# Antibody Fv variants against an SH3b domain-containing protein

Target, an SH3b domain-containing protein (residues unprefixed): MGADEQTIEPPAERAAEAPEAATTTAGATTAAAATASLHKYPIAPGYRVNVRSGPGTSYRIVRTLPLGMKVPIYCQKPGERVTGPYGTSNLWCNIANGQFISDTYVYTGSDGYVAPRCD

Starting Fv (heavy chain H:, light chain L:, each numbered sequentially): VH: QVQLVQSGAEVKKPGSSVKVSCKASGYTFTDSYISWVRQAPGQGLEYLGIIDPKFGFTNYNEKFKGRVTITADKSTSTAYMELSSLRSEDTAVYYCARNGDWDEEDYGDFNVWGQGTMVTVSS VL: DVVMTQSPLSLPVTLGQPASISCRSSQSLLEDGVDGPLYWFQQRPGQSPRRLIYEVSKRASGVPDRFSGSGSGTDFTLKISRVEAEDVGVYYCMQELQNPATFGQGTKLEIK

The predicted pose of the binder on its target:
Amino acid sequence: MGADEQTIEPPAERAAEAPEAATTTAGATTAAAATASLHKYPIAPGYRVNVRSGPGTSYRIVRTLPLGMKVPIYCQKPGERVTGPYGTSNLWCNIANGQFISDTYVYTGSDGYVAPRCD
Amino acid sequence: QVQLVQSGAEVKKPGSSVKVSCKASGYTFTDSYISWVRQAPGQGLEYLGIIDPKFGFTNYNEKFKGRVTITADKSTSTAYMELSSLRSEDTAVYYCARNGDWDEEDYGDFNVWGQGTMVTVSS
Amino acid sequence: DVVMTQSPLSLPVTLGQPASISCRSSQSLLEDGVDGPLYWFQQRPGQSPRRLIYEVSKRASGVPDRFSGSGSGTDFTLKISRVEAEDVGVYYCMQELQNPATFGQGTKLEIK
């Protein structure tokens, strides 16, 4: 069962957001590549999705995903309530070490968890 | 080797439709999105839209909404772009392109491109 | 839509010399210290486009290290440290920060 829902208007993933060429992204990408055998879930097509350092939009942006992509989900946890193309949810997906996206941008075929809860 | 092979050139009259195919090989078709882009003669590139071939989810450039339809056939590993109500301004080379996979050292959109399909609209 | 403006539009270069192509976006691609997706493509005569650079500065697989990308915010640059004959073609930048993705008008590189 997810955390309490917040009634705060969910932050929209803005198309004007820019990726930072941070070394953290390179390191995380390498680690994620080593575990890329996991099932991958599609990101809503045509939506630019910011990857956050934690389960909310108050966490810093680590990188921005391409307009179309499929990502692994290592674990999921409650965080900020967001409204996106697949509905409204407080569930966030860990897609790599220190990298989170809102479940509302990921098509999992489920309203609930499809991966273990994050600790 | 990842490869996208497109259908041949087409000559169309104004007001008709064209459907361009893009056959994928060398990877699991449903693992990556397919985008469509066009290039009018002597001009730059223009984005049309994108499809997730596994689920059929699409997103279109608003400029072409209502005229463009992007589909995919999983059984033949083929994506399609159909443009209706053709005008002379739609004369262009139409390209499909696919994303690289997540967690590759080299990921992102437009990783591999088809060879292009010339569509000529003339009265 | 975000407008991408390239300069120069025509770039004659002597073999072995450096080349530099500028790309400017009508809106900042920077948010919270992170730039949005910015790409460079090469289109050789009679061929499909080929991706050179993604995420501002990362070379795509198989792209020679003489190609490099840099920049932030609204100003981005593609550099070729030593131009070779095979580099002839048109180069495009592209932003994927806002939907729809939009391309620069292109820079034609020619050997002089």

All structures and binding changes here are computed predictions, not laboratory measurements.

## 1. H:Y33->A

H:Y33->A is evaluated for its effect on binding, and the predicted call is strongly unfavorable. In the parent sequence, the tyrosine lies against P42, P45, G68, M69 and K70 and hydrogen bonds to the I43 backbone. The mutant has no reliable pose, probably because alanine can neither fill that space nor make the bond.

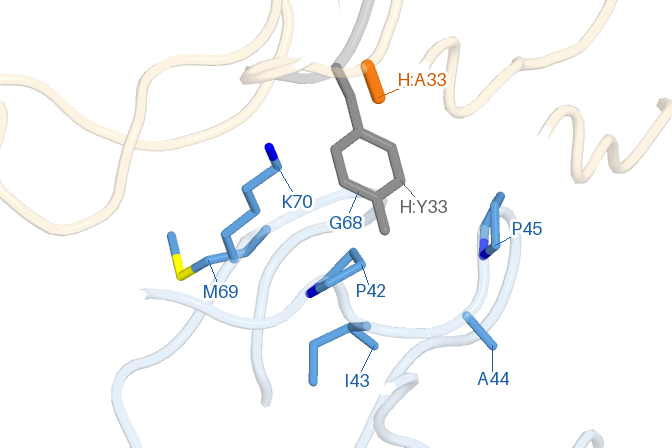
H:Y33->A near P42, I43, P45 and M69, with the old side chain gray, the new one orange and target residues blue. The close-ups each come from a single predicted structure, whose polar contacts are dashed; a bond that most other predictions lack is treated as absent in the text.

## 2. L:E31->D/L:D35->E

Binding is examined for L:E31->D/L:D35->E, and the computed result is a large loss relative to the parent sequence. Beforehand, L:E31 touches I61 and L:D35 has no stable contact; afterwards, the Fv cannot be placed confidently. Both changes conserve charge, so side-chain length may matter, but neither is tested alone.

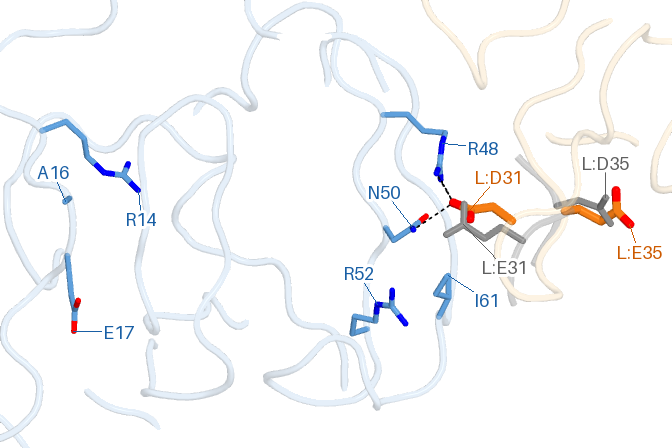
L:E31->D/L:D35->E with R48, N50, R52 and I61.

## 3. H:I50->M/H:D103->I

H:I50->M/H:D103->I on the target: severe impairment is predicted. H:I50 rests on P45 in the parent sequence, while H:D103 has no consistent partner. The mutant yields no trustworthy complex. A poorer fit at P45 could be responsible, as could an altered CDR-H3 shape.

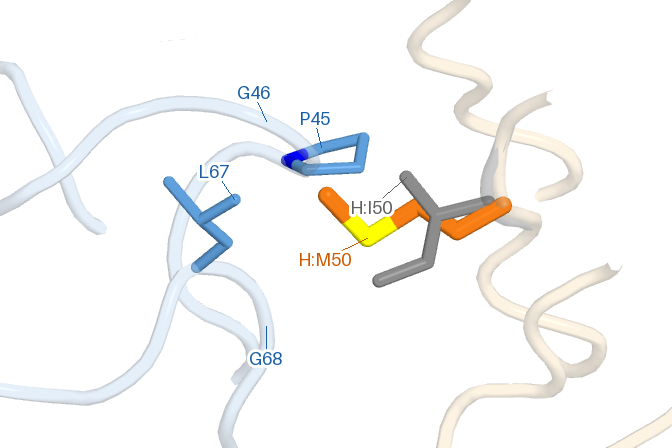
H:I50->M overlaid on the parent pose, near P45, G46, L67 and G68.

## 4. H:F55->E

Modelled engagement of the target by H:F55->E wanes sharply. The phenylalanine sits against P42 and Y107, and with glutamate no dependable pose emerges. A carboxylate is presumably a poor match for these largely nonpolar rings.

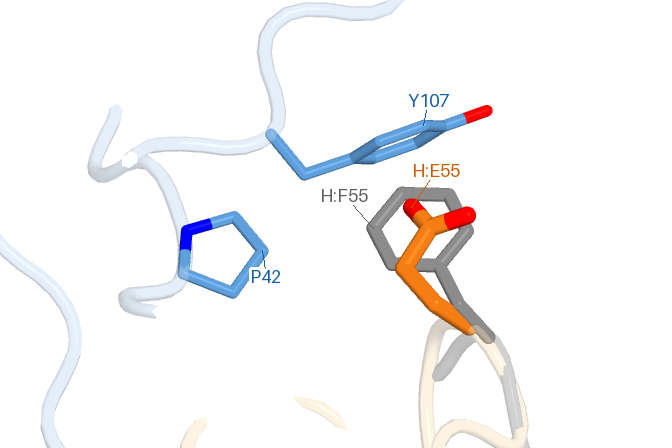
H:F55->E overlaid on the parent pose, beside P42 and Y107.

## 5. H:F57->L

H:F57->L is assessed for its effect on binding, and the predicted call is favorable. Leucine keeps the phenylalanine's contacts with P45 and Y107 and adds P42. The pose shifts, and H:D52 now packs against P42 and K70. The smaller hydrophobic side chain may let CDR-H2 settle closer. This mutant becomes the parent sequence.

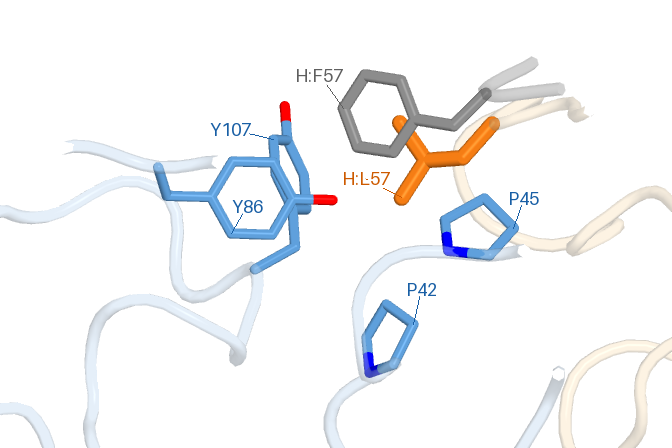
H:F57->L with P42, P45, Y86 and Y107.

## 6. L:E96->M

For L:E96->M, the computed result is a large loss of binding relative to the parent sequence. The glutamate lies against P66 and L67, whereas the methionine mutant has no credible placement. Because the two are similar in size, the position seems to need a polar or charged tip.

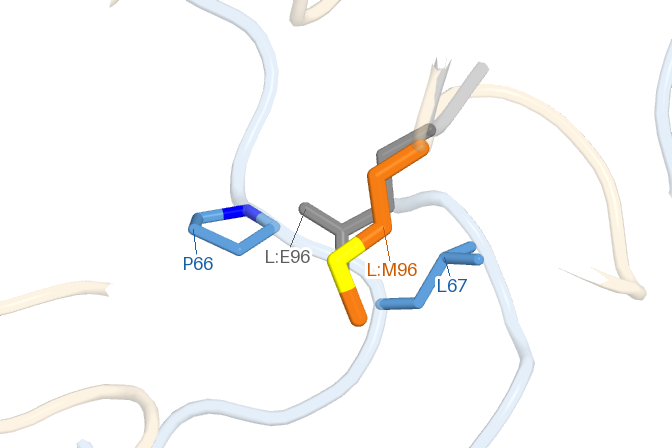
L:E96->M overlaid on the parent pose, beside P66 and L67.

## 7. H:Y33->S

H:Y33->S on the target: major impairment is expected. The tyrosine still spans P42, P45 and G68 through K70 and bonds to the I43 backbone, but serine leaves the pose unresolved. Together with the alanine result, this suggests that the ring's bulk and reach matter, and a short hydroxyl side chain cannot substitute.

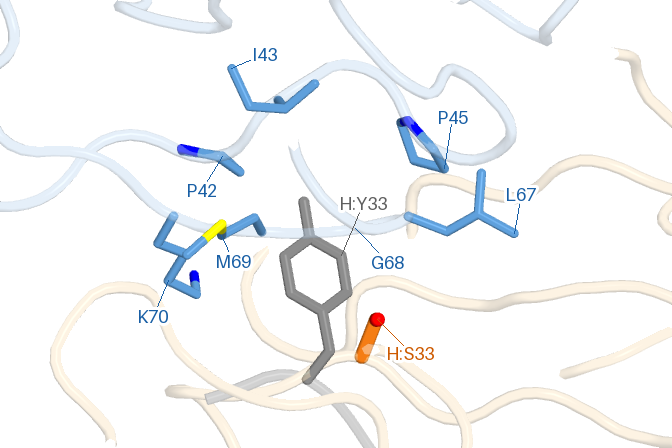
H:Y33->S among P42, I43, P45, G68, M69 and K70.

## 8. H:F55->Y/H:D109->M

Predicted engagement by H:F55->Y/H:D109->M intensifies. H:Y55 retains P42 and Y107 and adds a hydrogen bond to H39. H:M109 contacts L67, where the aspartate touched P66.

Elsewhere, H:N99 bonds to the L67 backbone, H:W102 reaches A96 and L:P37 meets R48. H:N59 loses its bond to the P45 backbone, L:L97 leaves R48 and L:N99 leaves G46. The added hydroxyl and the hydrophobic pairing with L67 could each help, and their effects are not separated. Both changes carry forward.

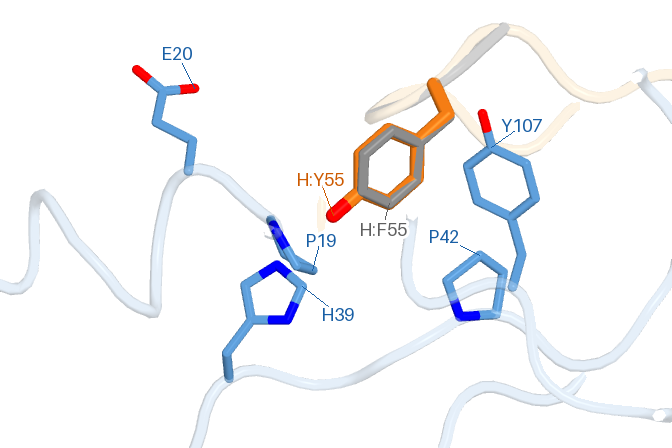
H:F55->Y near H39, P42 and Y107, with the previous binder overlaid on the new pose.

## 9. H:S32->I/H:K54->E

H:S32->I/H:K54->E is evaluated for binding, and the computed call is favorable. Position H:32 only grazes K70 with either residue. H:K54 makes marginal contact with H39 and K70, whereas H:E54 packs and hydrogen bonds with H39 and forms a salt bridge with K70. H:W102 also gains packing against K40. Removing a positive charge beside K70 is a plausible benefit, though a contribution from H:I32 cannot be excluded. Both changes join the parent sequence.

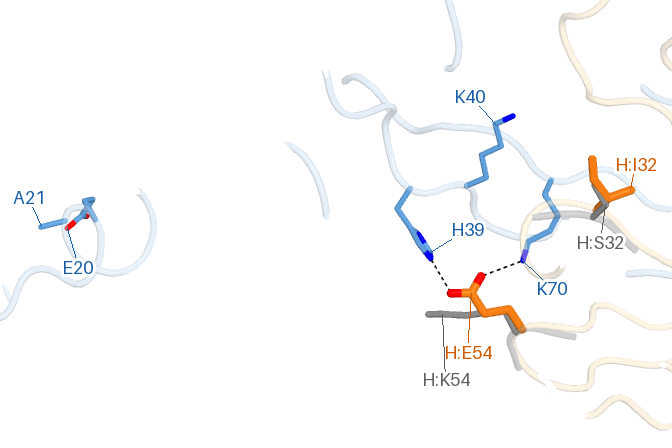
H:S32->I/H:K54->E with H39, K40 and K70.

## 10. L:E96->Y

Binding is examined for L:E96->Y, and the prediction is a loss relative to the parent sequence. By now the glutamate contacts R48 and P66, with a salt bridge to R48 and a hydrogen bond to the L67 backbone. Tyrosine merely brushes R48 and L67, so the missing polar interactions likely explain the drop.

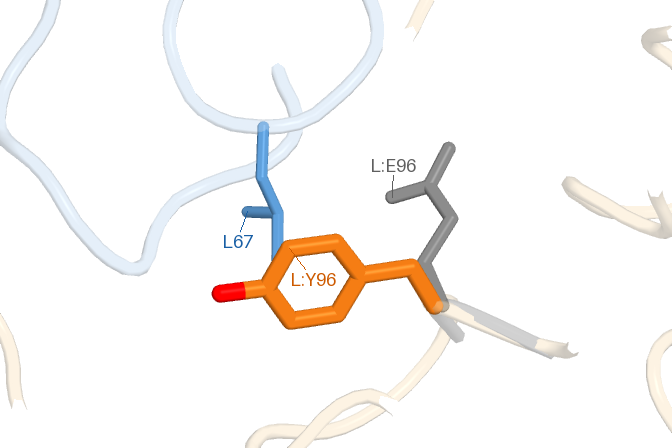
L:E96->Y beside L67, with the previous binder overlaid on the new pose.

## 11. H:D52->M/H:L57->F

H:D52->M/H:L57->F on the target: heavy impairment is predicted. Methionine still touches P42 and K70 but lacks the K70 salt bridge, and the restored phenylalanine gives up P42. H:E54 and H:Y55 lose their hydrogen bonds to H39, and H:Y33 loses K70. New salt bridges (H:D31 to K70, H:D103 to K40) and contact between H:W102 and M69 apparently do not compensate. Mutant 5 suggests that the reversion accounts for some of the cost.

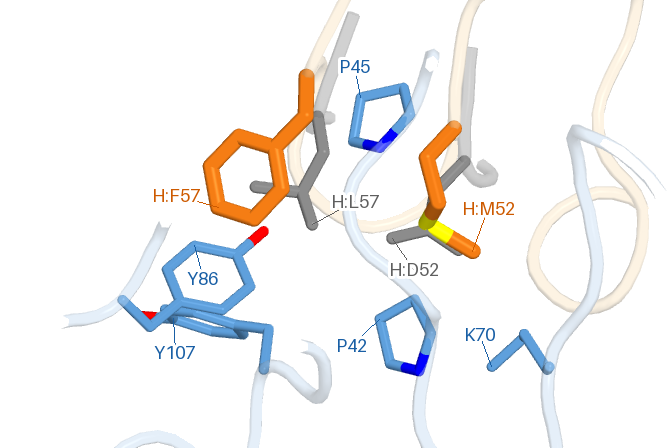
H:D52->M/H:L57->F with P42, P45, K70 and Y107.

## 12. H:D101->K/L:E96->W

Modelled engagement by H:D101->K/L:E96->W wanes. H:D101 forms a salt bridge with K40, while lysine finds no lasting partner. Tryptophan keeps the packing against R48 and P66 but loses the R48 salt bridge and the L67 backbone bond. Each change removes an acid from a basic partner, so either may contribute.

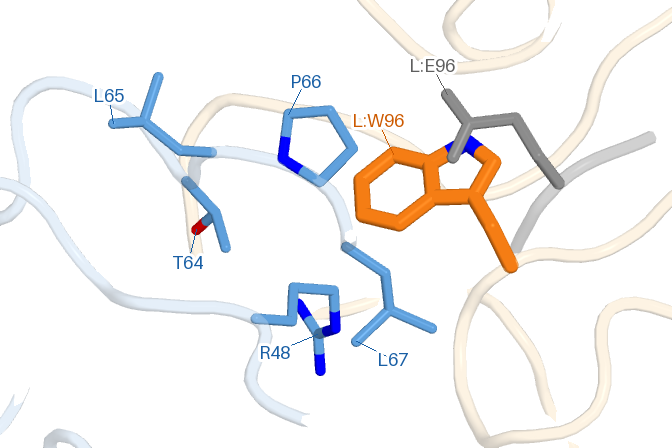
L:E96->W with R48, T64, P66 and L67.

## 13. H:D31->S/H:D52->G

H:D31->S/H:D52->G is assessed for binding, and the predicted call is strongly unfavorable. Position H:31 trades packing against K40 for a glancing touch on K70. Glycine loses the H:D52 contacts with P42 and K70, including the salt bridge. H:W102 exchanges A96 for M69 and H:Y107 bonds to R63, while H:Y55 loses its H39 bond and L:V34 leaves I61. As in mutant 11, the missing H:D52 carboxylate is a likely cause, although neither mutant isolates it.

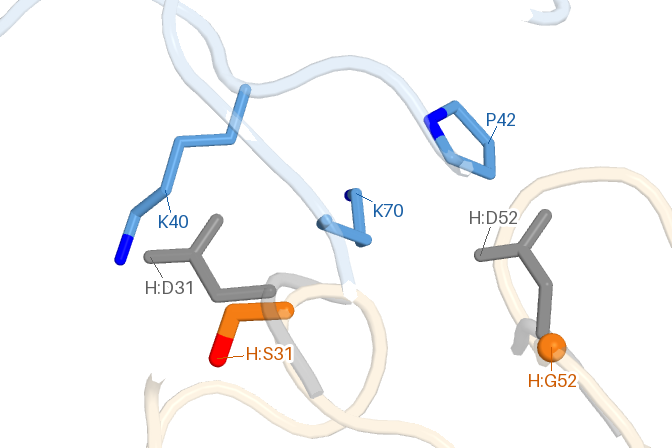
H:D31->S/H:D52->G with K40, P42 and K70.

## 14. H:E54->W

For H:E54->W, predicted binding is roughly at parity with the parent sequence. Tryptophan stays against H39 but lacks the glutamate's hydrogen bond and K70 salt bridge. H:D31 gains a salt bridge to K40, and L:V34 loses I61. An acid at H:54 therefore seems dispensable, and touching H39 without a positive charge may suffice. The parent sequence keeps H:E54.

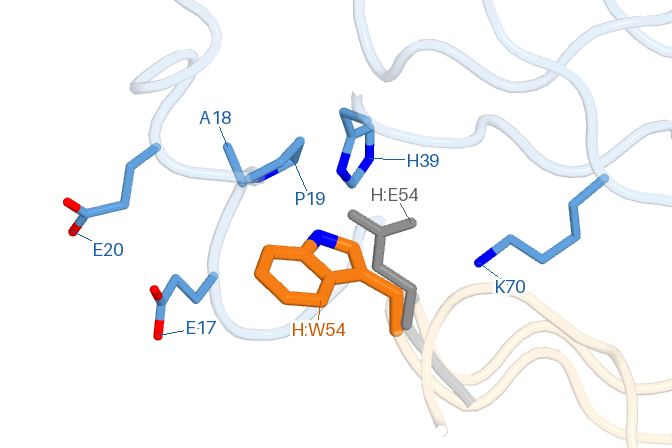
H:E54->W near H39 and K70, with the previous binder overlaid on the new pose.

## Best design and target preferences

The best design is mutant 9, which carries H:S32->I/H:K54->E/H:F55->Y/H:F57->L/H:D109->M. Its interface is confidently modelled, and its predicted binding is far better than that of the starting Fv.

Final sequence: VH: QVQLVQSGAEVKKPGSSVKVSCKASGYTFTDIYISWVRQAPGQGLEYLGIIDPEYGLTNYNEKFKGRVTITADKSTSTAYMELSSLRSEDTAVYYCARNGDWDEEDYGMFNVWGQGTMVTVSS VL: DVVMTQSPLSLPVTLGQPASISCRSSQSLLEDGVDGPLYWFQQRPGQSPRRLIYEVSKRASGVPDRFSGSGSGTDFTLKISRVEAEDVGVYYCMQELQNPATFGQGTKLEIK

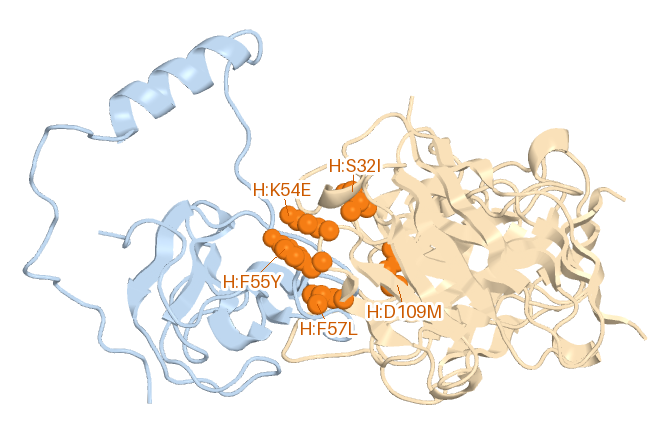
The final complex, with the target pale blue, the binder pale orange and side chains that differ from the start as orange spheres.

The predictions favor aromatic and hydrophobic cover for target P42, P45 and Y107: tyrosine at H:33, an aromatic ring at H:55 (where tyrosine also bonds to H39), and leucine over phenylalanine at H:57. In the best model, H:M109 meets L67 and H:W102 spreads over K40, R63, V71, P72, I95 and A96, though this tryptophan is never varied.

They also favor acids facing the target's basic residues: L:E96 at R48, H:D52 at K70 and H:D101 at K40, with the last two supported only by paired changes. H:54 accepts glutamate or tryptophan. The changes to avoid, by prediction, are small residues at H:33, an acid at H:55, methionine or bulky aromatics at L:96, removal of the H:52 carboxylate, and the paired substitutions tried at L:31/L:35 and H:50/H:103.